# Side-chain changes in a minibinder against a DUF3806 domain-containing protein

Target, a DUF3806 domain-containing protein from Thermoactinomycetaceae (possibly a single domain of it): MTREKFFSSEDEFQKWLFFQSDVLESFIKEFDNLDLDYSPESLIQLEQWILERHYSPKSFIKDEKAEIIDAMIRYVGQIYVKHLKWIWDIELKDQKYAFYSMPLVKPKDDKDNIYAESPFSLLVACTDRRVGDYIYRMFMNMKQEMKKRG

Starting binder, 64 residues: MTYLEFLEFIFDNLEDEDDEDDISFFIDLLQSKDSEAWEELKTEFQKTNSIEEVKKALKKIKER

Here is the predicted structure of the unmutated complex.
Amino acid sequence: MTREKFFSSEDEFQKWLFFQSDVLESFIKEFDNLDLDYSPESLIQLEQWILERHYSPKSFIKDEKAEIIDAMIRYVGQIYVKHLKWIWDIELKDQKYAFYSMPLVKPKDDKDNIYAESPFSLLVACTDRRVGDYIYRMFMNMKQEMKKRG
Amino acid sequence: MTYLEFLEFIFDNLEDEDDEDDISFFIDLLQSKDSEAWEELKTEFQKTNSIEEVKKALKKIKER
């Protein structure tokens, strides 16, 4: 990825969200061999595609097309939204926050971003861990954590 | 400086074969959501413009 920042304003983030359905429909069609059906299990197929092509976080960030990374971010986050009833959000005020200016998914009531997840960070981490089901495990762990809370 | 700009700098200056442990620690800091640790590394880079000084700061964070 060659992007120097995700978003500098709430308006930019809302425009990004406005195109969600269009971007995801195109992505799923392009990657129809992966059977991307928004199931948590499909995260395993997505991760395996990434690991076959990228041997490291550096390869993924620098060599993958920005539009593909963008679509993967949306896809991963939408699984959290669909299955946990989470929302998209962004932190644009606290520059000390690790995921400052990046798309986040989180519970509606998570005002302090205690549970917020960055789909980009999950994608990067899977290329380092290289276990093949890292993103799936992180999702299932959060699903279990939400059950304890609730 | 944004998080993505700093991340690209670290990956441009670290090598997969030589710096695997340091790269994994950067990823761990990202996953831990430890914003103070991450900001500490950004500040060290801004102050020194030196990957070697950032690596030293990382080792200090690891030892906590």

In the starting complex, binder helix 1 lay against the target's N-terminal loop, F120 and the helical stretch from P57 to K62. Helix 2 ran along the target helix bearing S121, A125, D128 and R129, while the following loop and helix 3 met the target loop from K96 to F99. All structures and binding outcomes described here came from computational prediction, and none was measured. Each candidate was made from, and compared with, the best design up to that point, called the current lead.

## Contacts with the target's loops

L4Q was predicted to impair binding. In helix 1, the binder's leucine had rested against target M1, K5, F6 and F120, whereas the glutamine candidate could not be placed reliably. A polar amide was probably a poor substitute in this largely nonpolar patch.

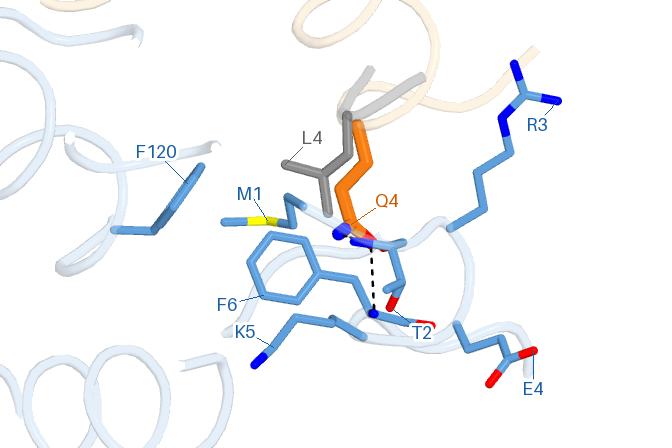
L4Q near target M1 to F6 and F120, with the old side chain in gray, the new one in orange and target residues in blue. These views use one predicted model apiece and draw its polar contacts as dashes; some don't hold up in repeat predictions, and the text doesn't count them.

E39R, in helix 3, was predicted to be neutral and was not kept. The glutamate had lain against target K96, and the arginine found no lasting partner. Elsewhere, binder Y3 gained contact with target F99 and F120, while binder L30 lost F99 and S121. Tolerance of a charge reversal suggested that the K96 contact contributed little.

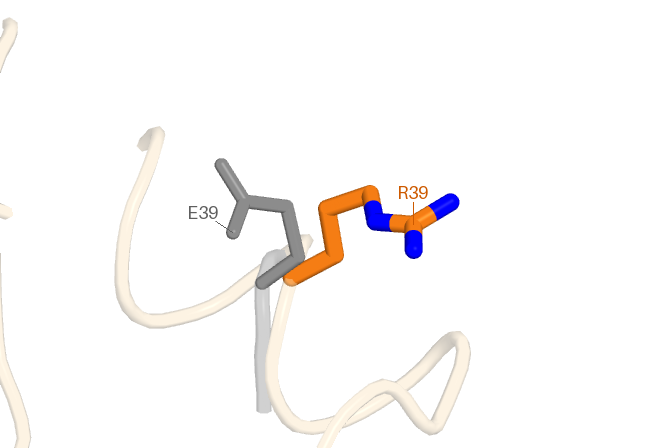
E39R, with the old binder laid onto the new pose and no target residue close enough to be drawn.

With K33G, the modelled interface improved, and this candidate became the current lead. The lysine, in the loop after helix 2, had contacted target F99, hydrogen-bonded to the A116 backbone and formed a salt bridge with E117. Glycine only grazed A98 and F99. Binder L7 gained target F120, but binder L30 lost F99 and binder Q31 lost its hydrogen bond to S121. These contacts did not readily explain the gain; glycine may have let the loop turn with less strain.

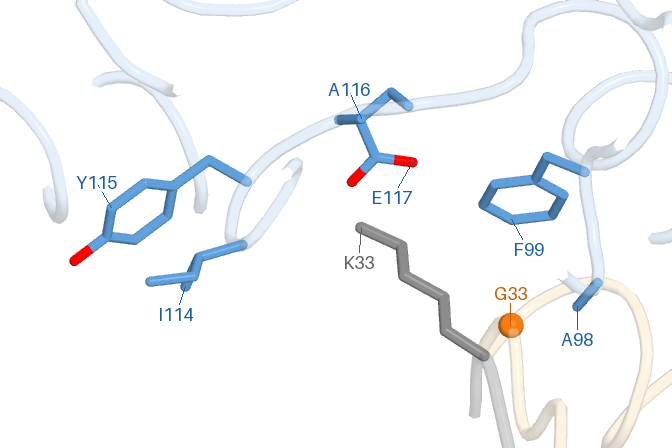
K33G beside target A98, F99 and I114 to E117.

Y3F+L30F was predicted to be beneficial, and both changes were carried forward. In helix 1, binder residue 3 lost its hydroxyl and shifted from target A98 to M102. In helix 2, L30 had touched only target S121, whereas F30 also reached F99, M102, F120 and V124. Binder D12 and E15 gained salt bridges to target K58, and binder Q31 a hydrogen bond to E117. The larger ring plausibly filled a hydrophobic hollow, although this candidate could not separate the two changes.

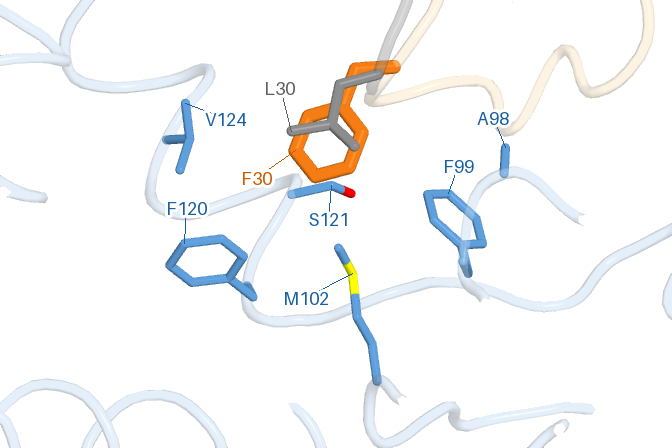
L30F among target A98, F99, M102, F120, S121 and V124.

S35V was expected to hurt binding severely. The serine, in helix 3, had touched target Y97 and hydrogen-bonded to the backbone of A98. Valine, which has no hydroxyl, met K96 instead, and the binder also lost its salt bridges to K58 and its hydrogen bond to E117. A small polar side chain seemed better suited to the exposed backbone of this target loop.

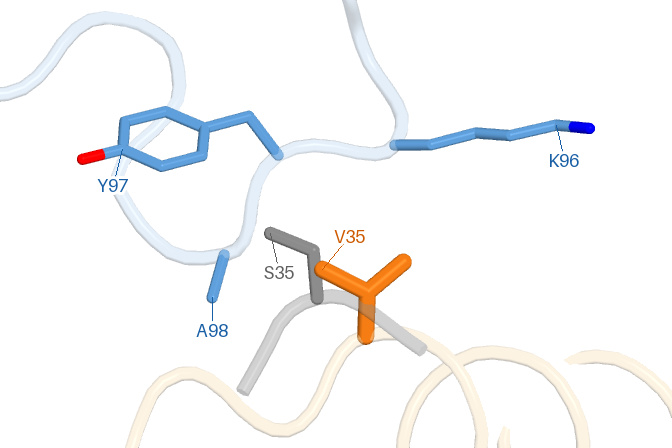
S35V beside target K96, Y97 and A98.

## Binder helix 2 and the target's S121 to R129 stretch

Q31F was predicted to be strongly deleterious. The binder's glutamine had fitted against target S121, L122 and A125 while hydrogen-bonding to E117 and Y134. With phenylalanine, no dependable binding mode emerged. The ring could not supply those hydrogen bonds and may also have been too bulky.

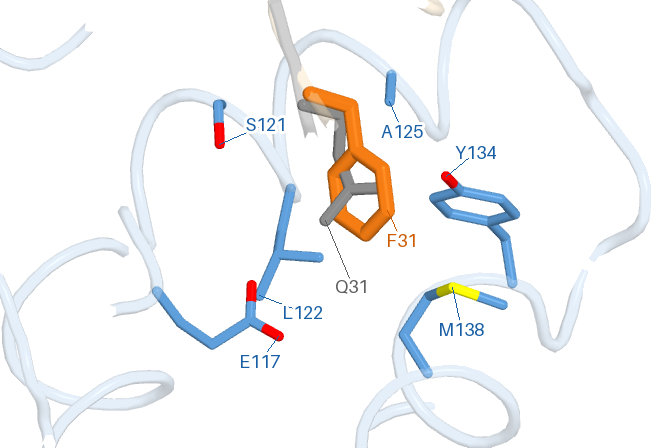
Q31F among target E117, S121, L122, A125, Y134 and M138.

D28H was predicted to improve binding and gave the next lead. The aspartate's salt bridge to target R129 was replaced by a glancing histidine contact, and binder Q31 lost its hydrogen bond to E117. Neither loss accounted for the improvement. One possibility was that removing a negative charge eased repulsion from nearby target D128.

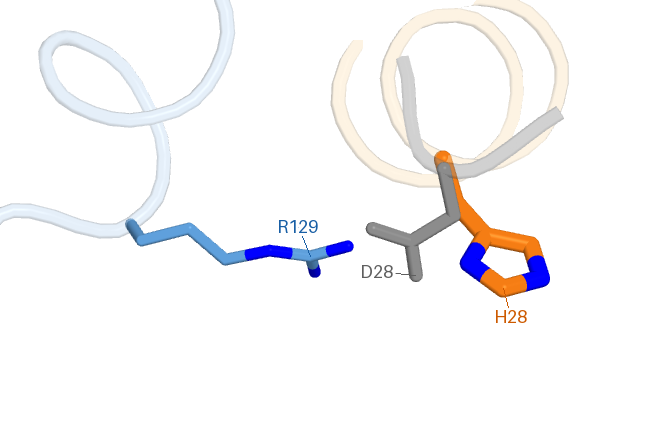
D28H beside target R129.

The modelled interface deteriorated sharply with S24V. The binder's serine had hydrogen-bonded to target D128, and the valine candidate had no trustworthy placement. A branched, nonpolar side chain probably left that carboxylate without a partner and may have crowded it.

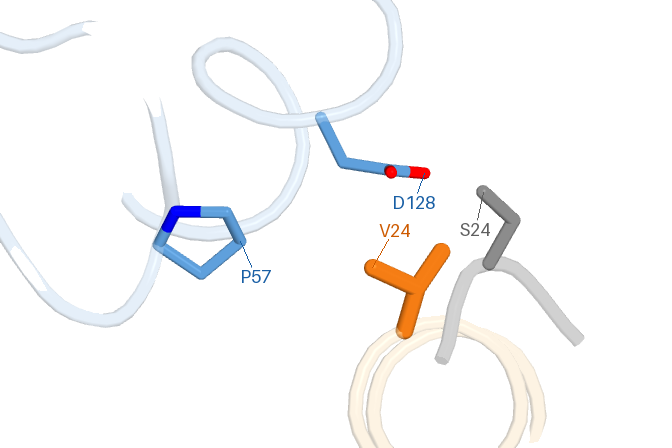
S24V near target P57 and D128.

## Packing across the binder's three helices

F11Q was predicted to impair binding greatly. In helix 1, the phenylalanine had covered target P57, K58 and I61, but the position of the glutamine candidate was uncertain. The proline ring, the isoleucine and the aliphatic stem of the lysine form a surface that probably needed a hydrophobic partner.

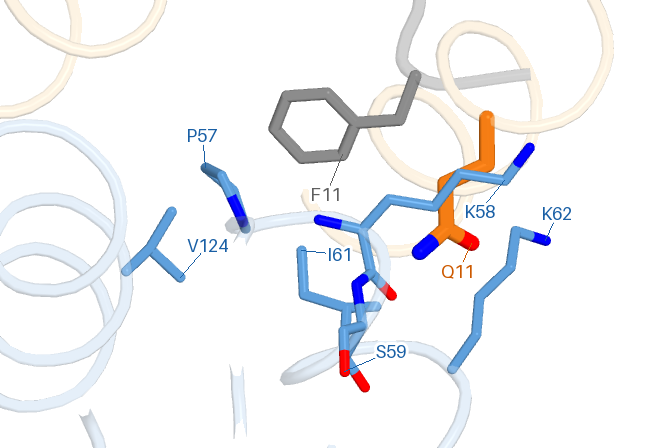
F11Q near target P57, K58, I61, K62 and V124, with the variant laid onto the earlier design's pose.

S35V, now made in the lead carrying H28, was again expected to hurt badly. The serine's contact with target Y97 and hydrogen bond to the A98 backbone gave way to faint contacts with K96, Y97 and A98. The repeated result supported a role for the hydroxyl, although valine's branching may also have fitted the helix poorly.

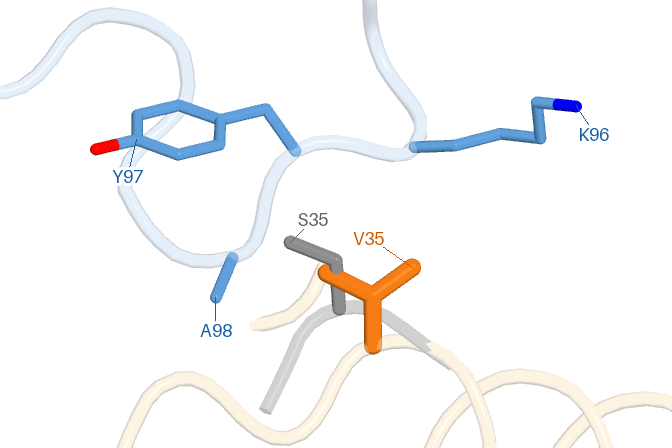
S35V in the H28 background, next to target K96, Y97 and A98.

F30M was predicted to be highly deleterious. The binder's methionine kept target S121 and V124 but lost the ring's contacts with F99, M102 and F120, and a new hydrogen bond from binder D16 to target S56 did not compensate. Hydrophobicity alone appeared insufficient here, and the breadth of the aromatic ring probably mattered.

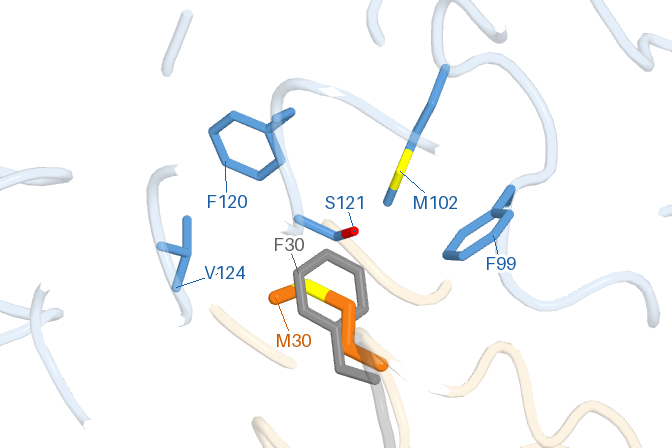
F30M among target F99, M102, F120, S121 and V124.

E39D left predicted binding essentially unchanged, so the glutamate stayed. The shorter acid still lay against target K96. Together with the arginine result, this suggested that neither length nor charge mattered much at binder position 39.

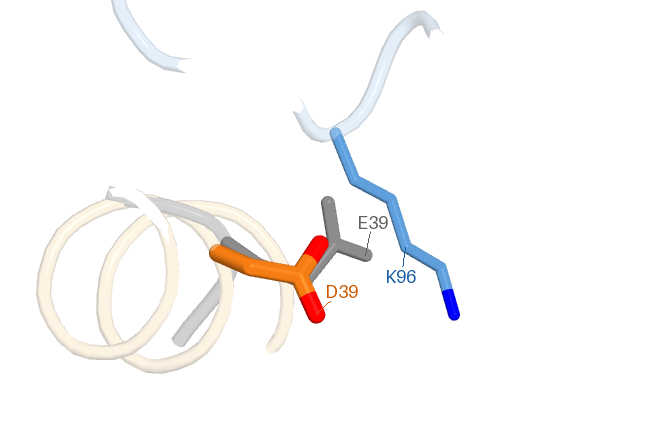
E39D beside target K96.

F30E+D34W was predicted to weaken binding drastically. Binder F30 had occupied the hollow around target M102 and F120, while D34, in the following loop, had only brushed A98. The candidate could not be docked with any certainty. Burying a carboxylate in that hollow was a likely cost, but the bulky tryptophan could also have been responsible.

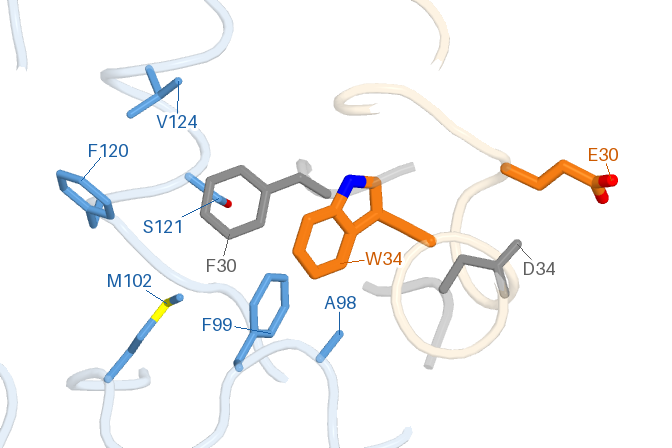
F30E+D34W near target A98, F99, M102, F120, S121 and V124, with the variant laid onto the earlier design's pose.

With I27P, the modelled interface deteriorated severely. The binder's isoleucine had spanned target P57, A125 and D128, and the proline candidate lacked a well-defined position. Proline cannot donate a backbone hydrogen bond, so it probably distorted helix 2 as well as removing that packing.

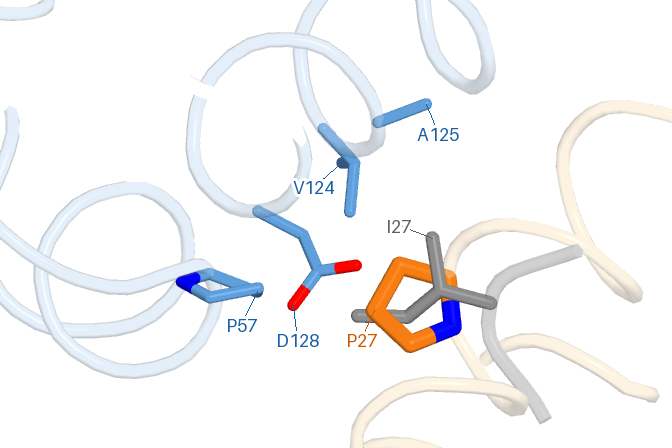
I27P near target P57, V124, A125 and D128.

L4M+F30L was expected to hurt substantially. Binder M4 preserved the leucine's contacts with target F6 and F120, whereas L30 kept only S121 and V124, losing F99, M102 and F120. Binder F3 also lost target A98, and binder Q31 lost S121. The resemblance to F30M pointed toward position 30, though a contribution from L4M could not be excluded.

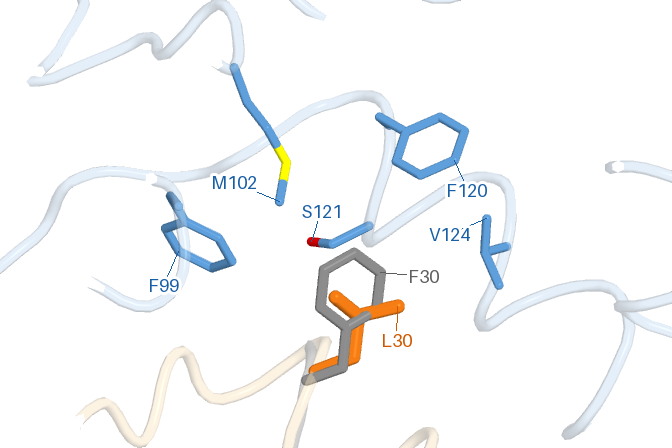
F30L among target F99, M102, F120, S121 and V124.

## Binder helix 1 and neighboring contacts

F11I was predicted to be beneficial and became the current lead. Isoleucine met the same target residues as phenylalanine: P57, K58 and I61. Binder L4 gained target R3 and K5, while binder F30 lost F99 and V124, and binder E5 came close to the like-charged target E4. The smaller side chain may have let helix 1 settle more closely. Taken with F11Q, the result suggested that this position needed hydrophobicity but not an aromatic ring.

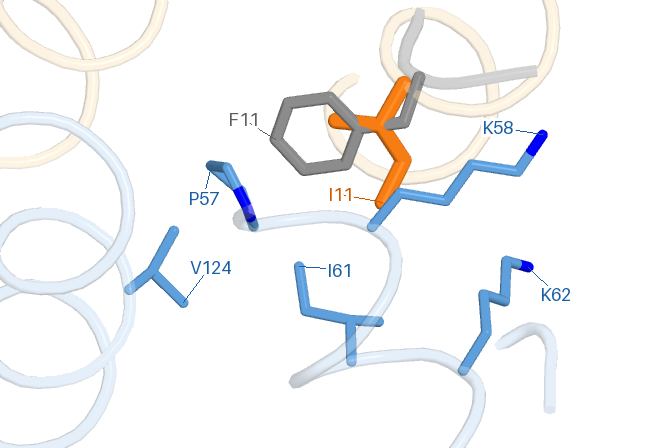
F11I near target P57, K58, I61, K62 and V124.

F3Y, which restored the starting residue, was predicted to impair binding markedly. Both rings contacted target A98, but with tyrosine, binder L7 lost target I61. The contacts said little about so large an effect; the added hydroxyl may have been hard to accommodate and displaced helix 1. In this background, the single change showed a predicted preference for phenylalanine.

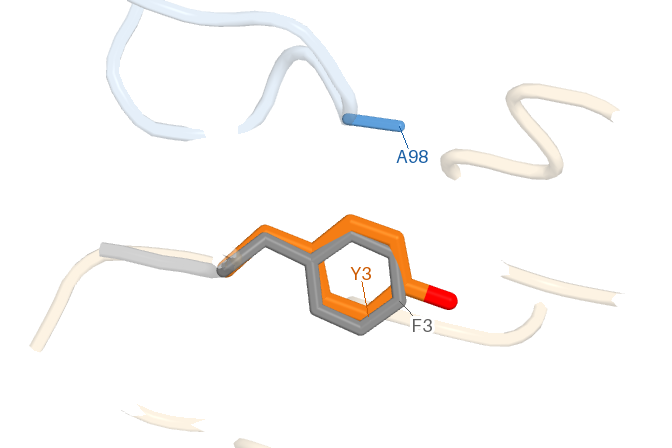
F3Y beside target A98.

D12N was predicted to be neutral and was not adopted. The aspartate's salt bridge to target K62 disappeared, and the asparagine only skimmed K58. Binder E8 also lost its salt bridge to K62, while binder S35 gained contact with Y97. These charge pairs were probably exposed to solvent and worth little.

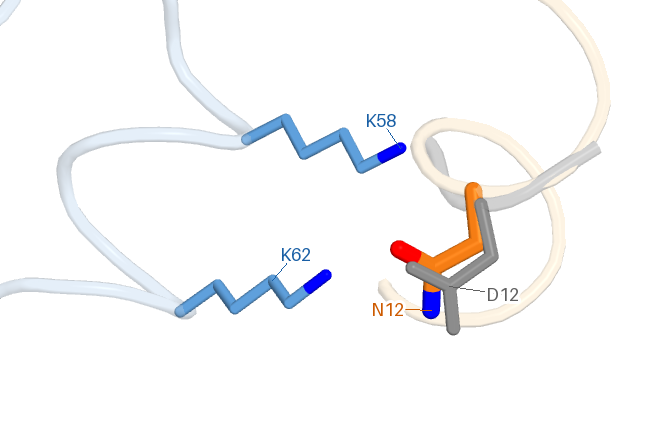
D12N near target K58 and K62.

L4E+Q31D was predicted to be strongly deleterious. Binder E4 formed a salt bridge with target R3 and touched M102 and F120, but gave up the leucine's contacts with K5 and F6. Binder D31 kept A125 and the hydrogen bond to Y134 but no longer reached S121 or L122. Placing a charge against a nonpolar patch and shortening residue 31 were both plausible costs, and their shares could not be separated.

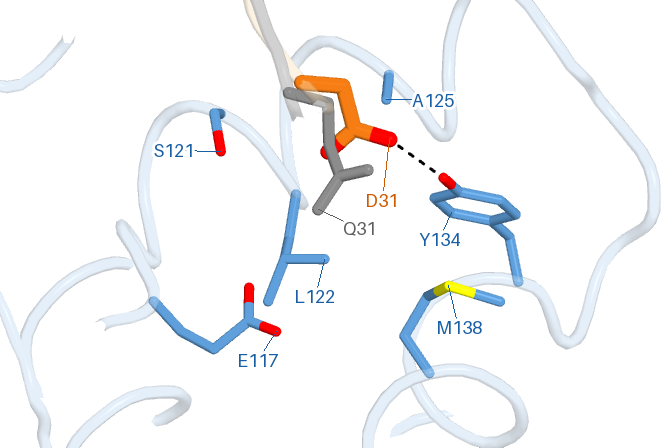
Q31D among target E117, S121, L122, A125, Y134 and M138.

## The resulting design and the target's preferences

The best design carried Y3F+F11I+D28H+L30F+K33G. It was predicted to bind far better than the starting binder, and its interface was modelled with confidence.

Final binder: MTFLEFLEFIIDNLEDEDDEDDISFFIHLFQSGDSEAWEELKTEFQKTNSIEEVKKALKKIKER

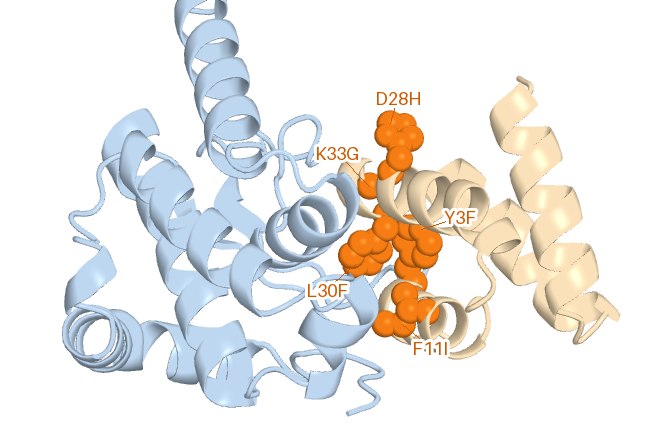
The whole final complex, with the target in pale blue, the binder in pale orange and side chains that differ from the start as orange spheres.

The predictions favored a hydrophobic center on the binder: phenylalanine at position 30 against target M102, F120 and S121, leucine at 4 against F6 and F120, and isoleucine at 11 against P57, K58 and I61. They also favored phenylalanine over tyrosine at 3, beside target A98, and retaining I27 against P57, A125 and D128, although only proline was tested there.

Around this center, the models preferred side chains able to form specific hydrogen bonds: binder S24 to target D128, Q31 to Y134 and S35 to the A98 backbone. Salt bridges appeared less valuable. Histidine at 28 and glycine at 33 were favored over residues that formed them, and the charges at 12 and 39 were dispensable.

The predictions argued against polar side chains at binder positions 4 and 11, giving up the aromatic ring at 30, proline within helix 2, and nonpolar replacements at 24, 31 or 35.